# Side-chain chemistry at a minibinder interface with a PD-(D/E)XK motif protein

The site considered here, on a PD-(D/E)XK motif protein from *Faecalibaculum rodentium*, mixes aromatic and aliphatic side chains with charged residues and accessible backbone groups. A binder must cover the nonpolar surface while leaving the polar groups either paired or open to water. All changes in binding described below are predictions, as are the structures, and none has been measured.

Target sequence: MTDPETLLNELYGTSPEKARPWKACDNQDFMLVRADKNTYGFAVPVSEDVSINETFASCRIYDARISEGKESRTAPKYVALTCSRPELLRQFAALAASFLAPKNRKLIFENPLAWWKDWIMLTGNTMWVKEPASVIAELLALKELQKQRLHPHWGGSGKKIHDIECDAGDLEVKSTLSHSASIITIHGEFQLTDSRPLELAFYRLEQSSDGHSINSLTEELVKTGYDRNSLIDELNKLGYEQGSSIMNQTYRLLERKFYPVNASFPVITPSSFKNGTIPEHISHICYDVNLSGLESRDKCFA

Starting minibinder, 79 residues: SKNKTYDVKIKELNDKRVEVIAEEKPNIRAIVHKALLQKVKDEGLPMPVPAFDEDSGKFILGLISYDEKEKKYKLELPE

Folding the sequences together gives this model.
Amino acid sequence: MTDPETLLNELYGTSPEKARPWKACDNQDFMLVRADKNTYGFAVPVSEDVSINETFASCRIYDARISEGKESRTAPKYVALTCSRPELLRQFAALAASFLAPKNRKLIFENPLAWWKDWIMLTGNTMWVKEPASVIAELLALKELQKQRLHPHWGGSGKKIHDIECDAGDLEVKSTLSHSASIITIHGEFQLTDSRPLELAFYRLEQSSDGHSINSLTEELVKTGYDRNSLIDELNKLGYEQGSSIMNQTYRLLERKFYPVNASFPVITPSSFKNGTIPEHISHICYDVNLSGLESRDKCFA
Amino acid sequence: SKNKTYDVKIKELNDKRVEVIAEEKPNIRAIVHKALLQKVKDEGLPMPVPAFDEDSGKFILGLISYDEKEKKYKLELPE
């Protein structure tokens, strides 16, 4: 098998203006990916039943249909593994070697998420799924719901559909380190109908010498009656363990807004499609929402 | 772009996990399972690991390896 680092270096030798997003590799059953100037990787065939879209440490794994040219026929389904930073090419090539290895191909065809999670587990923890600022935002949201006596339950390790469940409904938490942009990415979590009331909590944060840390928020939550063992267990599952300096890293809250996910919230649902159903060959929908100008509240579930 | 390889200090966190710290760049830390270190040593193949950069507040992808001559683990990072 040709070395992934060599293939990626050759891919970068090609003019970006002339490169196709997907390129068949001669005598190989995988494709090279050049999604844009800085985004590169590989794709392999995957079962039609697979839906995956995970991002961590500038690496992304996602399913897509790949068509060469203006193909009118049904395009086969692939799972792509990409990196968005050119300076990480050598490190990414090591991950890609595992992704492309013949011994892993059956697992990745049937369940690429299991391969992805196995790599994450072996490399120590799940904190790569959620960055520290995202954890801070979820803990801030948890504290807000606790102050409202809504008996919140944090599903921070990703085992729940939404980040927090409470008496009034479910909460999805999004955060940004941008000082100006209020853009979030929806990975299909808002497509469902007839669920419990759902709101989006948006937190604008900045790293600062003062502010909130995971440790300080944990102590605040425990003081208000949240179970310490539950918090520690979820943090451990995310890879945030005692003694790590990251637990004391502080972030200042710049802005907090809550958005009801109702009929006036911009979402893509089955009713957004002509026949009231998502077309059969669309396996995953991912899109950005600009929250600027949308009706918001200062208190969730009000 | 260039990579640089760092010597590391390994700090035990618990019975399963360790913290790997780049000695000349101590703001960069990775938490890994002890089994990963054993696998890197036994198989002699570098492994990609997410490393947290305390200065930027972001994870970057590092490459952990075992140098047989020096009998040491190394962490490779972008400059």

The binder meets the target's helices and loops mainly through its strands. Each design is made from the best design so far, and its substitutions are carried forward only if they improve on it.

## The strands facing the target's helices

L61W is predicted to make the binder bind worse. The original Leu61, on strand 6, lies against target Leu88, Gln91, Phe92 and Trp119, with a backbone hydrogen bond to Gln91. The tryptophan variant cannot be placed reliably on the target, so its contacts are unknown, but an indole may be too bulky for this space.

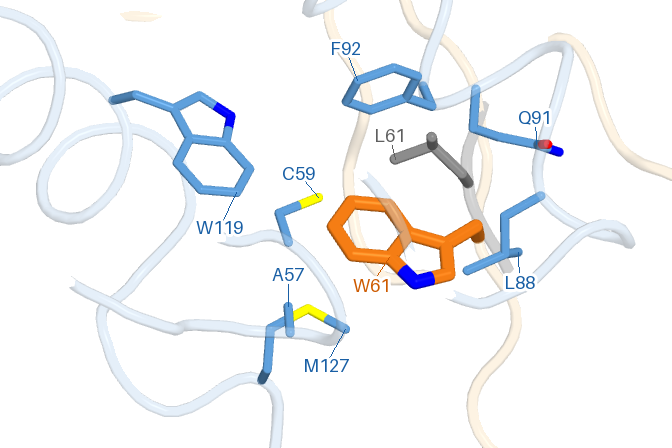
L61W beside target Leu88, Gln91, Phe92 and Trp119, with the old side chain gray, the new one orange and target residues blue. Here and below, any dashes link polar atoms that lie close in one sampled model; a bond that most other predictions lack is treated as absent in the text.

Consider P78A, which raises predicted affinity relative to the best design so far. On strand 7, proline touches target Glu87 and Leu88, whereas alanine reaches only Glu87. Elsewhere, binder His33 gains packing and a main-chain hydrogen bond with target Leu122, suggesting that removing the ring lets the binder settle differently. P78A is carried forward.

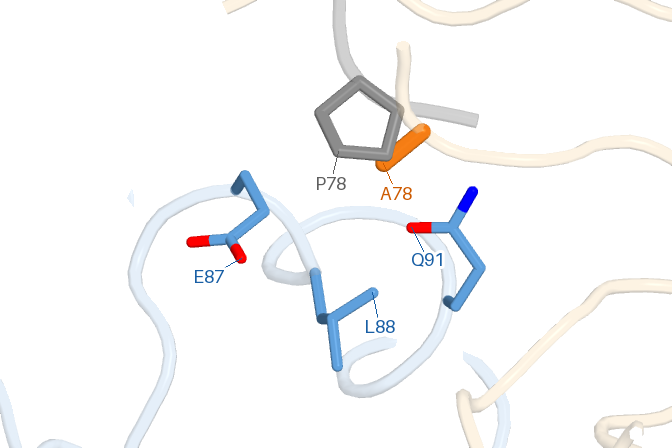
P78A with target Glu87, Leu88 and Gln91.

The computed affinity of the F52N variant comes out behind. In the best design so far, Phe52 on strand 5 rests against target Lys237, while asparagine only grazes target Thr126. Binder Phe59 and Leu61 also lose their respective contacts with target Ala57 and Phe92. A small amide probably cannot replace the ring's nonpolar surface, even though Leu61 regains its backbone hydrogen bond.

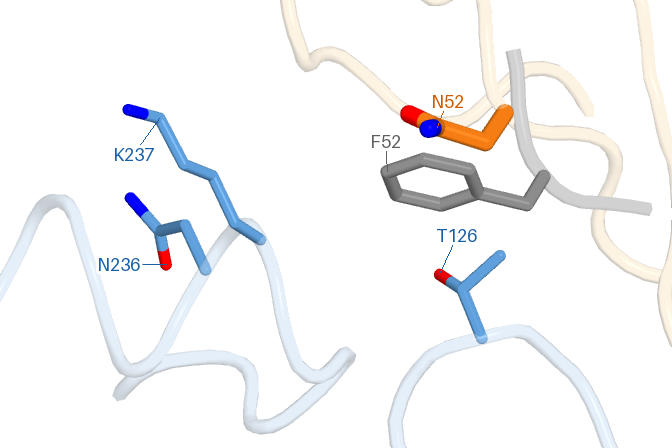
F52N with target Thr126, Asn236 and Lys237.

As a result of P48A, predicted affinity is gained. Alanine on strand 5 preserves the contact with target Leu95 and the backbone hydrogen bond to Trp119, but gives up the contact with Ala94. Binder Glu76 adds a backbone hydrogen bond to target Gln91. The smaller, less constrained residue may seat the strand more comfortably, and P48A is kept alongside P78A.

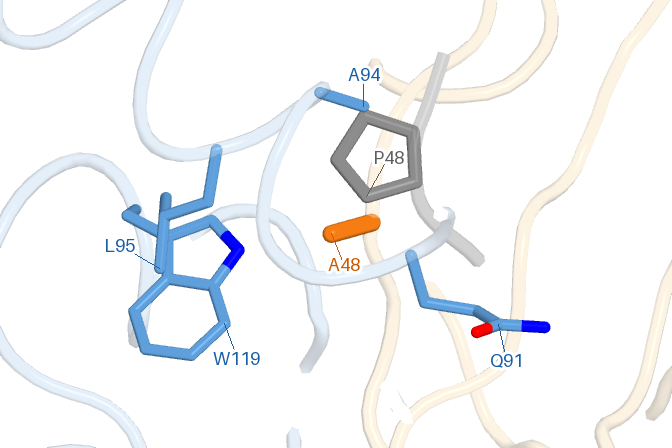
P48A with target Gln91, Ala94, Leu95 and Trp119.

In the design combining L13F and L61E, modelled recognition of the target is far poorer. Beforehand, binder Leu13 on strand 2 touches target Ser244, and Leu61 sits against target Gln91, Phe92 and Trp119. Afterwards, no dependable arrangement of the complex emerges. Burying a carboxylate among aromatic rings is a plausible cause, although this design alone cannot separate the substitutions.

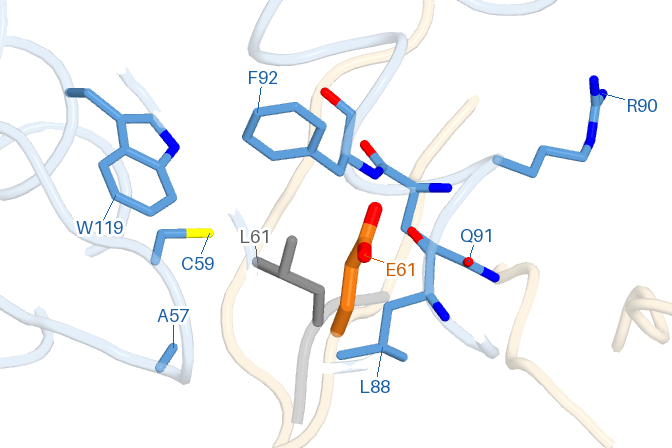
L61E, with the variant laid onto the earlier design's pose, near target Gln91, Phe92 and Trp119.

## Helix 1 and strand 2

E43R makes no appreciable difference to predicted binding. Glu43, on the binder's helix, has only glancing contact with target Lys103, and arginine puts a like charge near that lysine. Hydrogen bonds from binder Asn3 and Glu76 to target Gln91 also disappear. The contacts do not explain this tolerance, though water may screen the charges. The substitution is not kept.

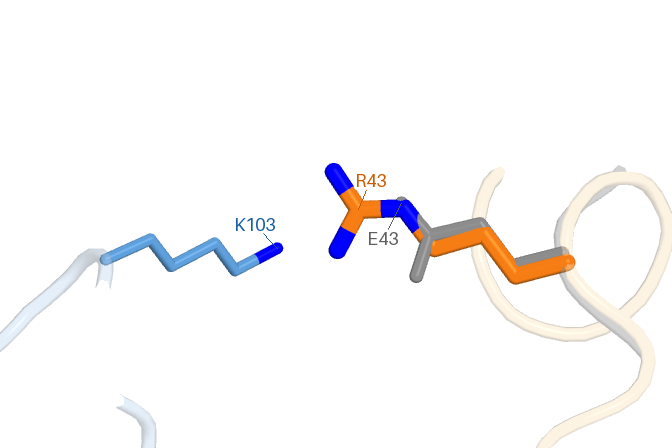
E43R near target Lys103, with the old binder laid onto the new pose.

Consider L13F alone: expected affinity is neither raised nor lowered. Phenylalanine gives up leucine's contact with target Ser244 and finds no lasting partner, while binder Arg17 gains a hydrogen bond to the backbone of target Met121. L13F is not retained, but its neutrality points to L61E as the source of the earlier pair's large loss.

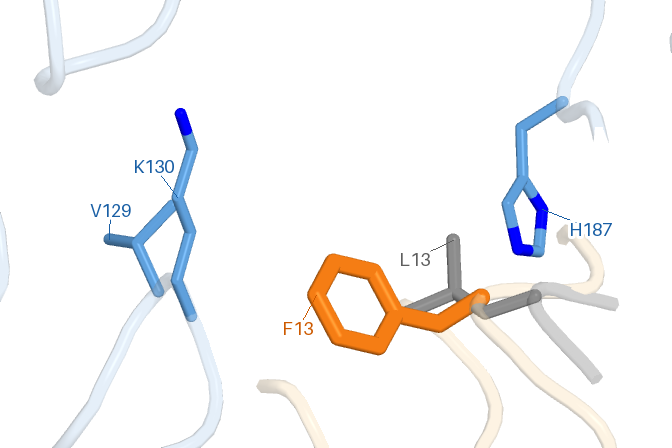
L13F with target Val129, Lys130 and His187, the old binder being laid onto the new pose.

## The surface around target Trp119 and Leu122

Set against the best design so far, the A48E variant comes out far behind in predicted affinity. Alanine fits against target Leu95 and makes a backbone hydrogen bond to Trp119, whereas the glutamate variant has no trustworthy placement. A longer, charged side chain would probably crowd the target helix and shed water without adequate compensation.

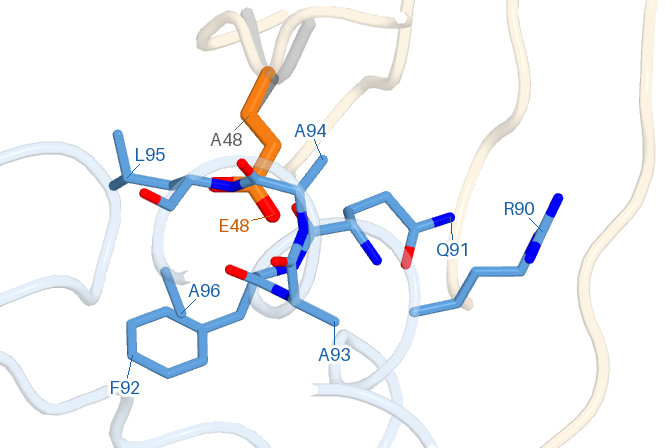
A48E, with the variant laid onto the earlier design's pose, beside target Gln91, Ala94 and Leu95.

With L36F and F59Y together, computed affinity is gained. On the binder's helix, Phe36 covers target Leu122 and Thr123, as leucine does. On strand 6, Tyr59 keeps phenylalanine's contact with target Ala57, adds Phe56 and Gly239, and hydrogen-bonds to the backbone of Lys237. The hydroxyl offers an attractive explanation, since it gives an aromatic ring a polar tip, but neither substitution is tested alone. Both are carried forward, although binder Glu76 loses its backbone hydrogen bond to target Gln91.

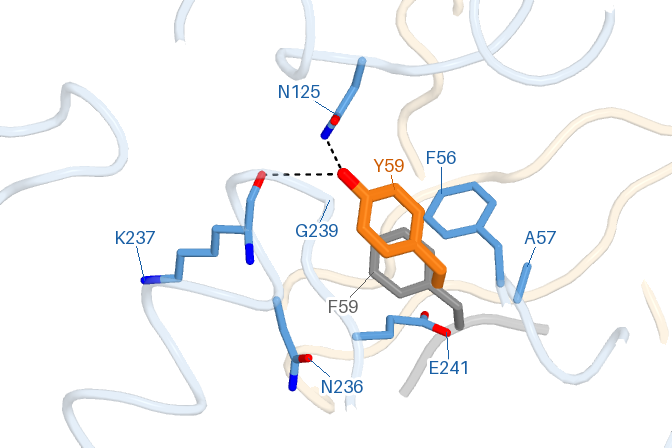
F59Y with target Phe56, Ala57, Lys237 and Gly239.

In the P50I variant, predicted recognition is essentially unchanged. Proline on strand 5 lies against target Phe56, Trp119 and Thr123. Isoleucine keeps the aromatic partners, reaches Ile120 and Gly124, and forms a main-chain hydrogen bond with Thr123. Binder Ile31 gains a similar bond with target Gly124, but binder Ala48 loses its bond to Trp119. These changes may offset one another, and proline stays.

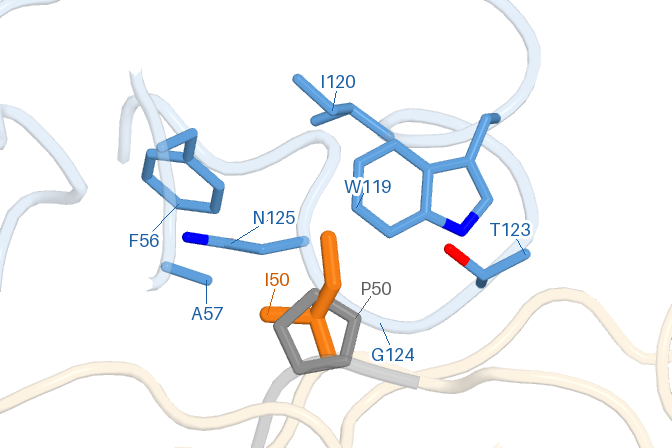
P50I with target Phe56, Trp119, Ile120, Thr123 and Gly124.

A35F leaves the binder's predicted binding about the same. Neither alanine nor phenylalanine at this helix position holds a contact with the target, so the added ring presumably has nothing to bury against. Binder Leu61 gains a backbone hydrogen bond to target Gln91 without evident benefit, and alanine is retained.

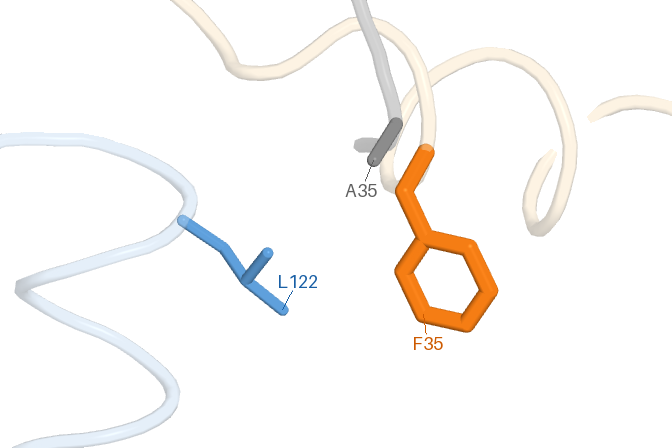
A35F with target Leu122.

## Around target Arg90 and Gln91, and across to Thr123

Consider N3H with E43K, a pair that lowers modelled affinity sharply. On strand 1, His3 trades asparagine's hydrogen bond to target Gln91 for packing against Arg90, while binder Lys43 brings positive charge close to target Lys103. Both the lost bond and the repulsion could contribute. The earlier tolerance of E43R casts suspicion on N3H, but that comparison involves a different side chain and background.

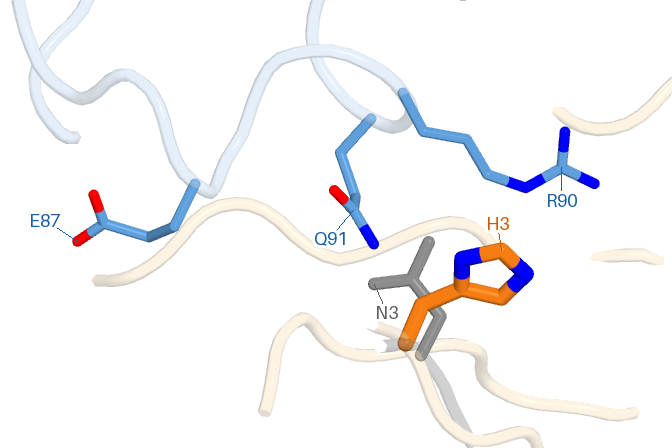
N3H with target Glu87, Arg90 and Gln91.

The predicted affinity of the design carrying A48T and L63V comes out far behind. Thr48 keeps alanine's interactions and adds hydrogen bonds to the backbone of target Gln91 and Leu95. On strand 6, Val63 touches target Gln91 in place of Arg90, and binder Ala78 loses target Glu87. The contacts do not readily explain so large a loss. Branching close to the backbone could disturb the fit at either position.

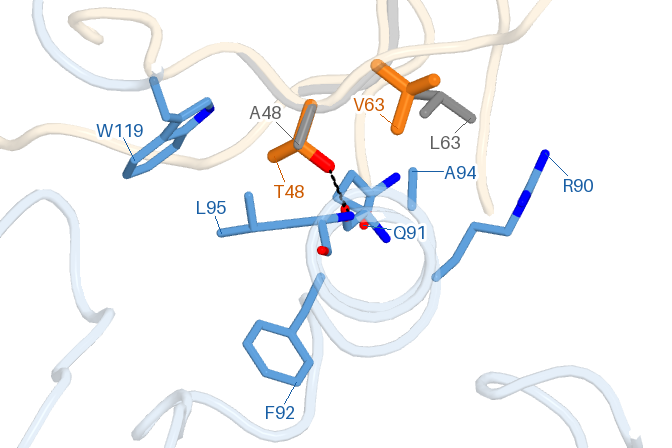
A48T and L63V near target Arg90, Gln91, Leu95 and Trp119, with the old binder laid onto the new pose.

As a result of N3S and F36L, expected affinity is lost. Binder Ser3 still hydrogen-bonds to target Gln91, and the restored Leu36 still meets target Leu122 and Thr123, so the partners offer no clear explanation. Phenylalanine may cover that patch more fully, or asparagine may give a better bond geometry, but the effects cannot be separated.

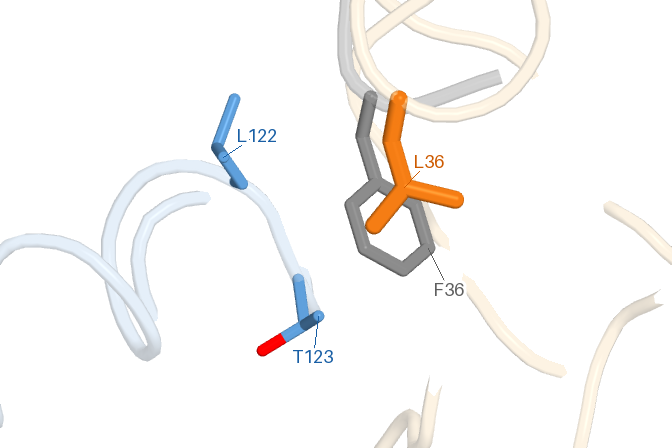
F36L with target Leu122 and Thr123.

In the P46Q variant, computed recognition is poorer. This binder loop position only skims the target, at Ala94 with proline and at Arg90 and Ala94 with glutamine. Farther away, some contacts form, but binder His33 loses its packing and hydrogen bond with target Leu122, and binder Val49 parts from target Thr123. Proline may therefore matter by shaping the loop that leads into strand 5.

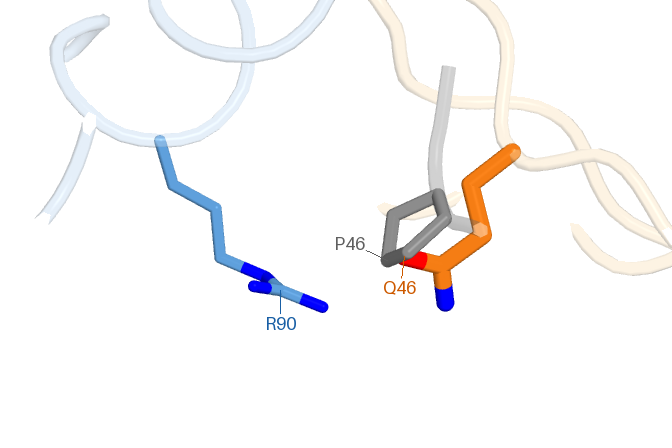
P46Q with target Arg90.

E76D is predicted to weaken binding. Glutamate on strand 7 both lies along target Arg90 and forms a salt bridge with it. Aspartate retains the salt bridge and gains a backbone hydrogen bond to target Gln91, but loses the packing. Since the charge is conserved, the reach and surface of glutamate's extra methylene appear to matter.

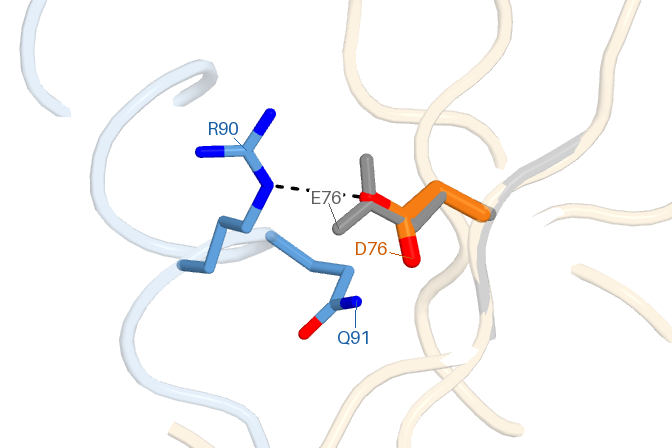
E76D with target Arg90 and Gln91.

Consider V32I, which neither raises nor lowers predicted affinity. Either side chain on strand 4 merely brushes target Leu122 and Thr123, so the extra carbon probably buries little surface. Binder Phe52 and Tyr59 lose their respective contacts with target Lys237 and Gly239 at no evident cost. Valine stays.

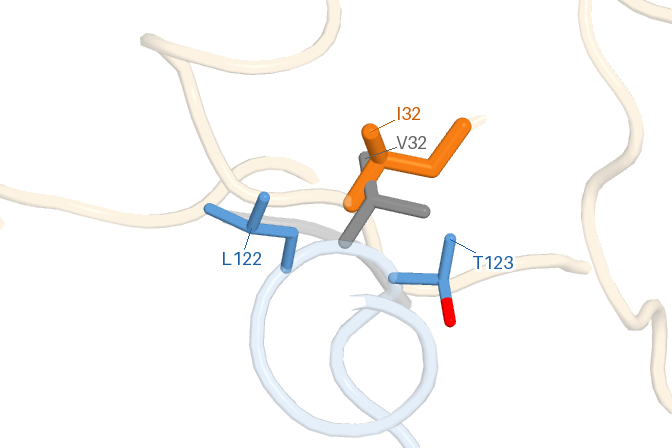
V32I with target Leu122 and Thr123.

## The interface as a whole

The best design overall carries L36F, P48A, F59Y and P78A. It is predicted to bind far better than the starting design, and its interface is modelled with confidence.

Final sequence: SKNKTYDVKIKELNDKRVEVIAEEKPNIRAIVHKAFLQKVKDEGLPMAVPAFDEDSGKYILGLISYDEKEKKYKLELAE

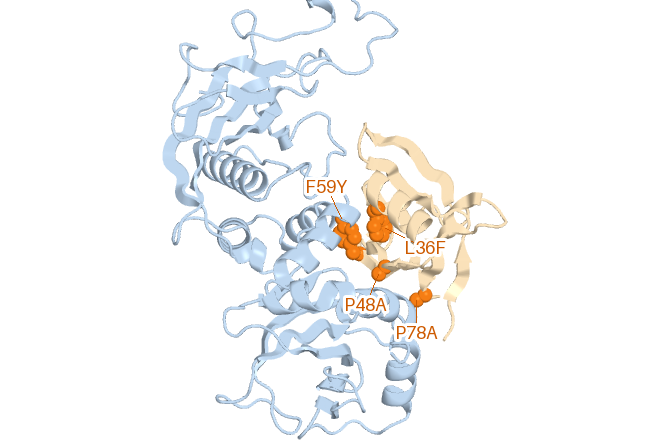
The final complex, with the target pale blue, the binder pale orange and the side chains that differ from the start as orange spheres.

The predictions favor a closely fitted nonpolar center on binder strands 5 and 6. This means a small alanine at position 48 against target Leu95, leucine at 61 against target Phe92 and Trp119, and proline or isoleucine at 50 against target Phe56 and Trp119. Around this center they favor aromatic residues: Phe52 beside target Lys237 and, as a pair, Phe36 over target Leu122 and Thr123 with Tyr59 bonded to the Lys237 backbone.

Toward the edge, the preferred binder has a full-length glutamate at 76 for target Arg90, alanine at 78 and proline in the loop at 46. Its Asn3 and Leu63 are worth preserving, although the evidence comes only from paired substitutions. Binder positions 13, 32, 35 and 43 tolerate the single substitutions tried, without gain.

The predictions argue against a carboxylate at binder position 48 or 61, tryptophan at 61, and a small amide in place of the ring at 52. Added hydrogen bonds do not reliably improve computed binding, and appear useful only where the surrounding side chains also fit.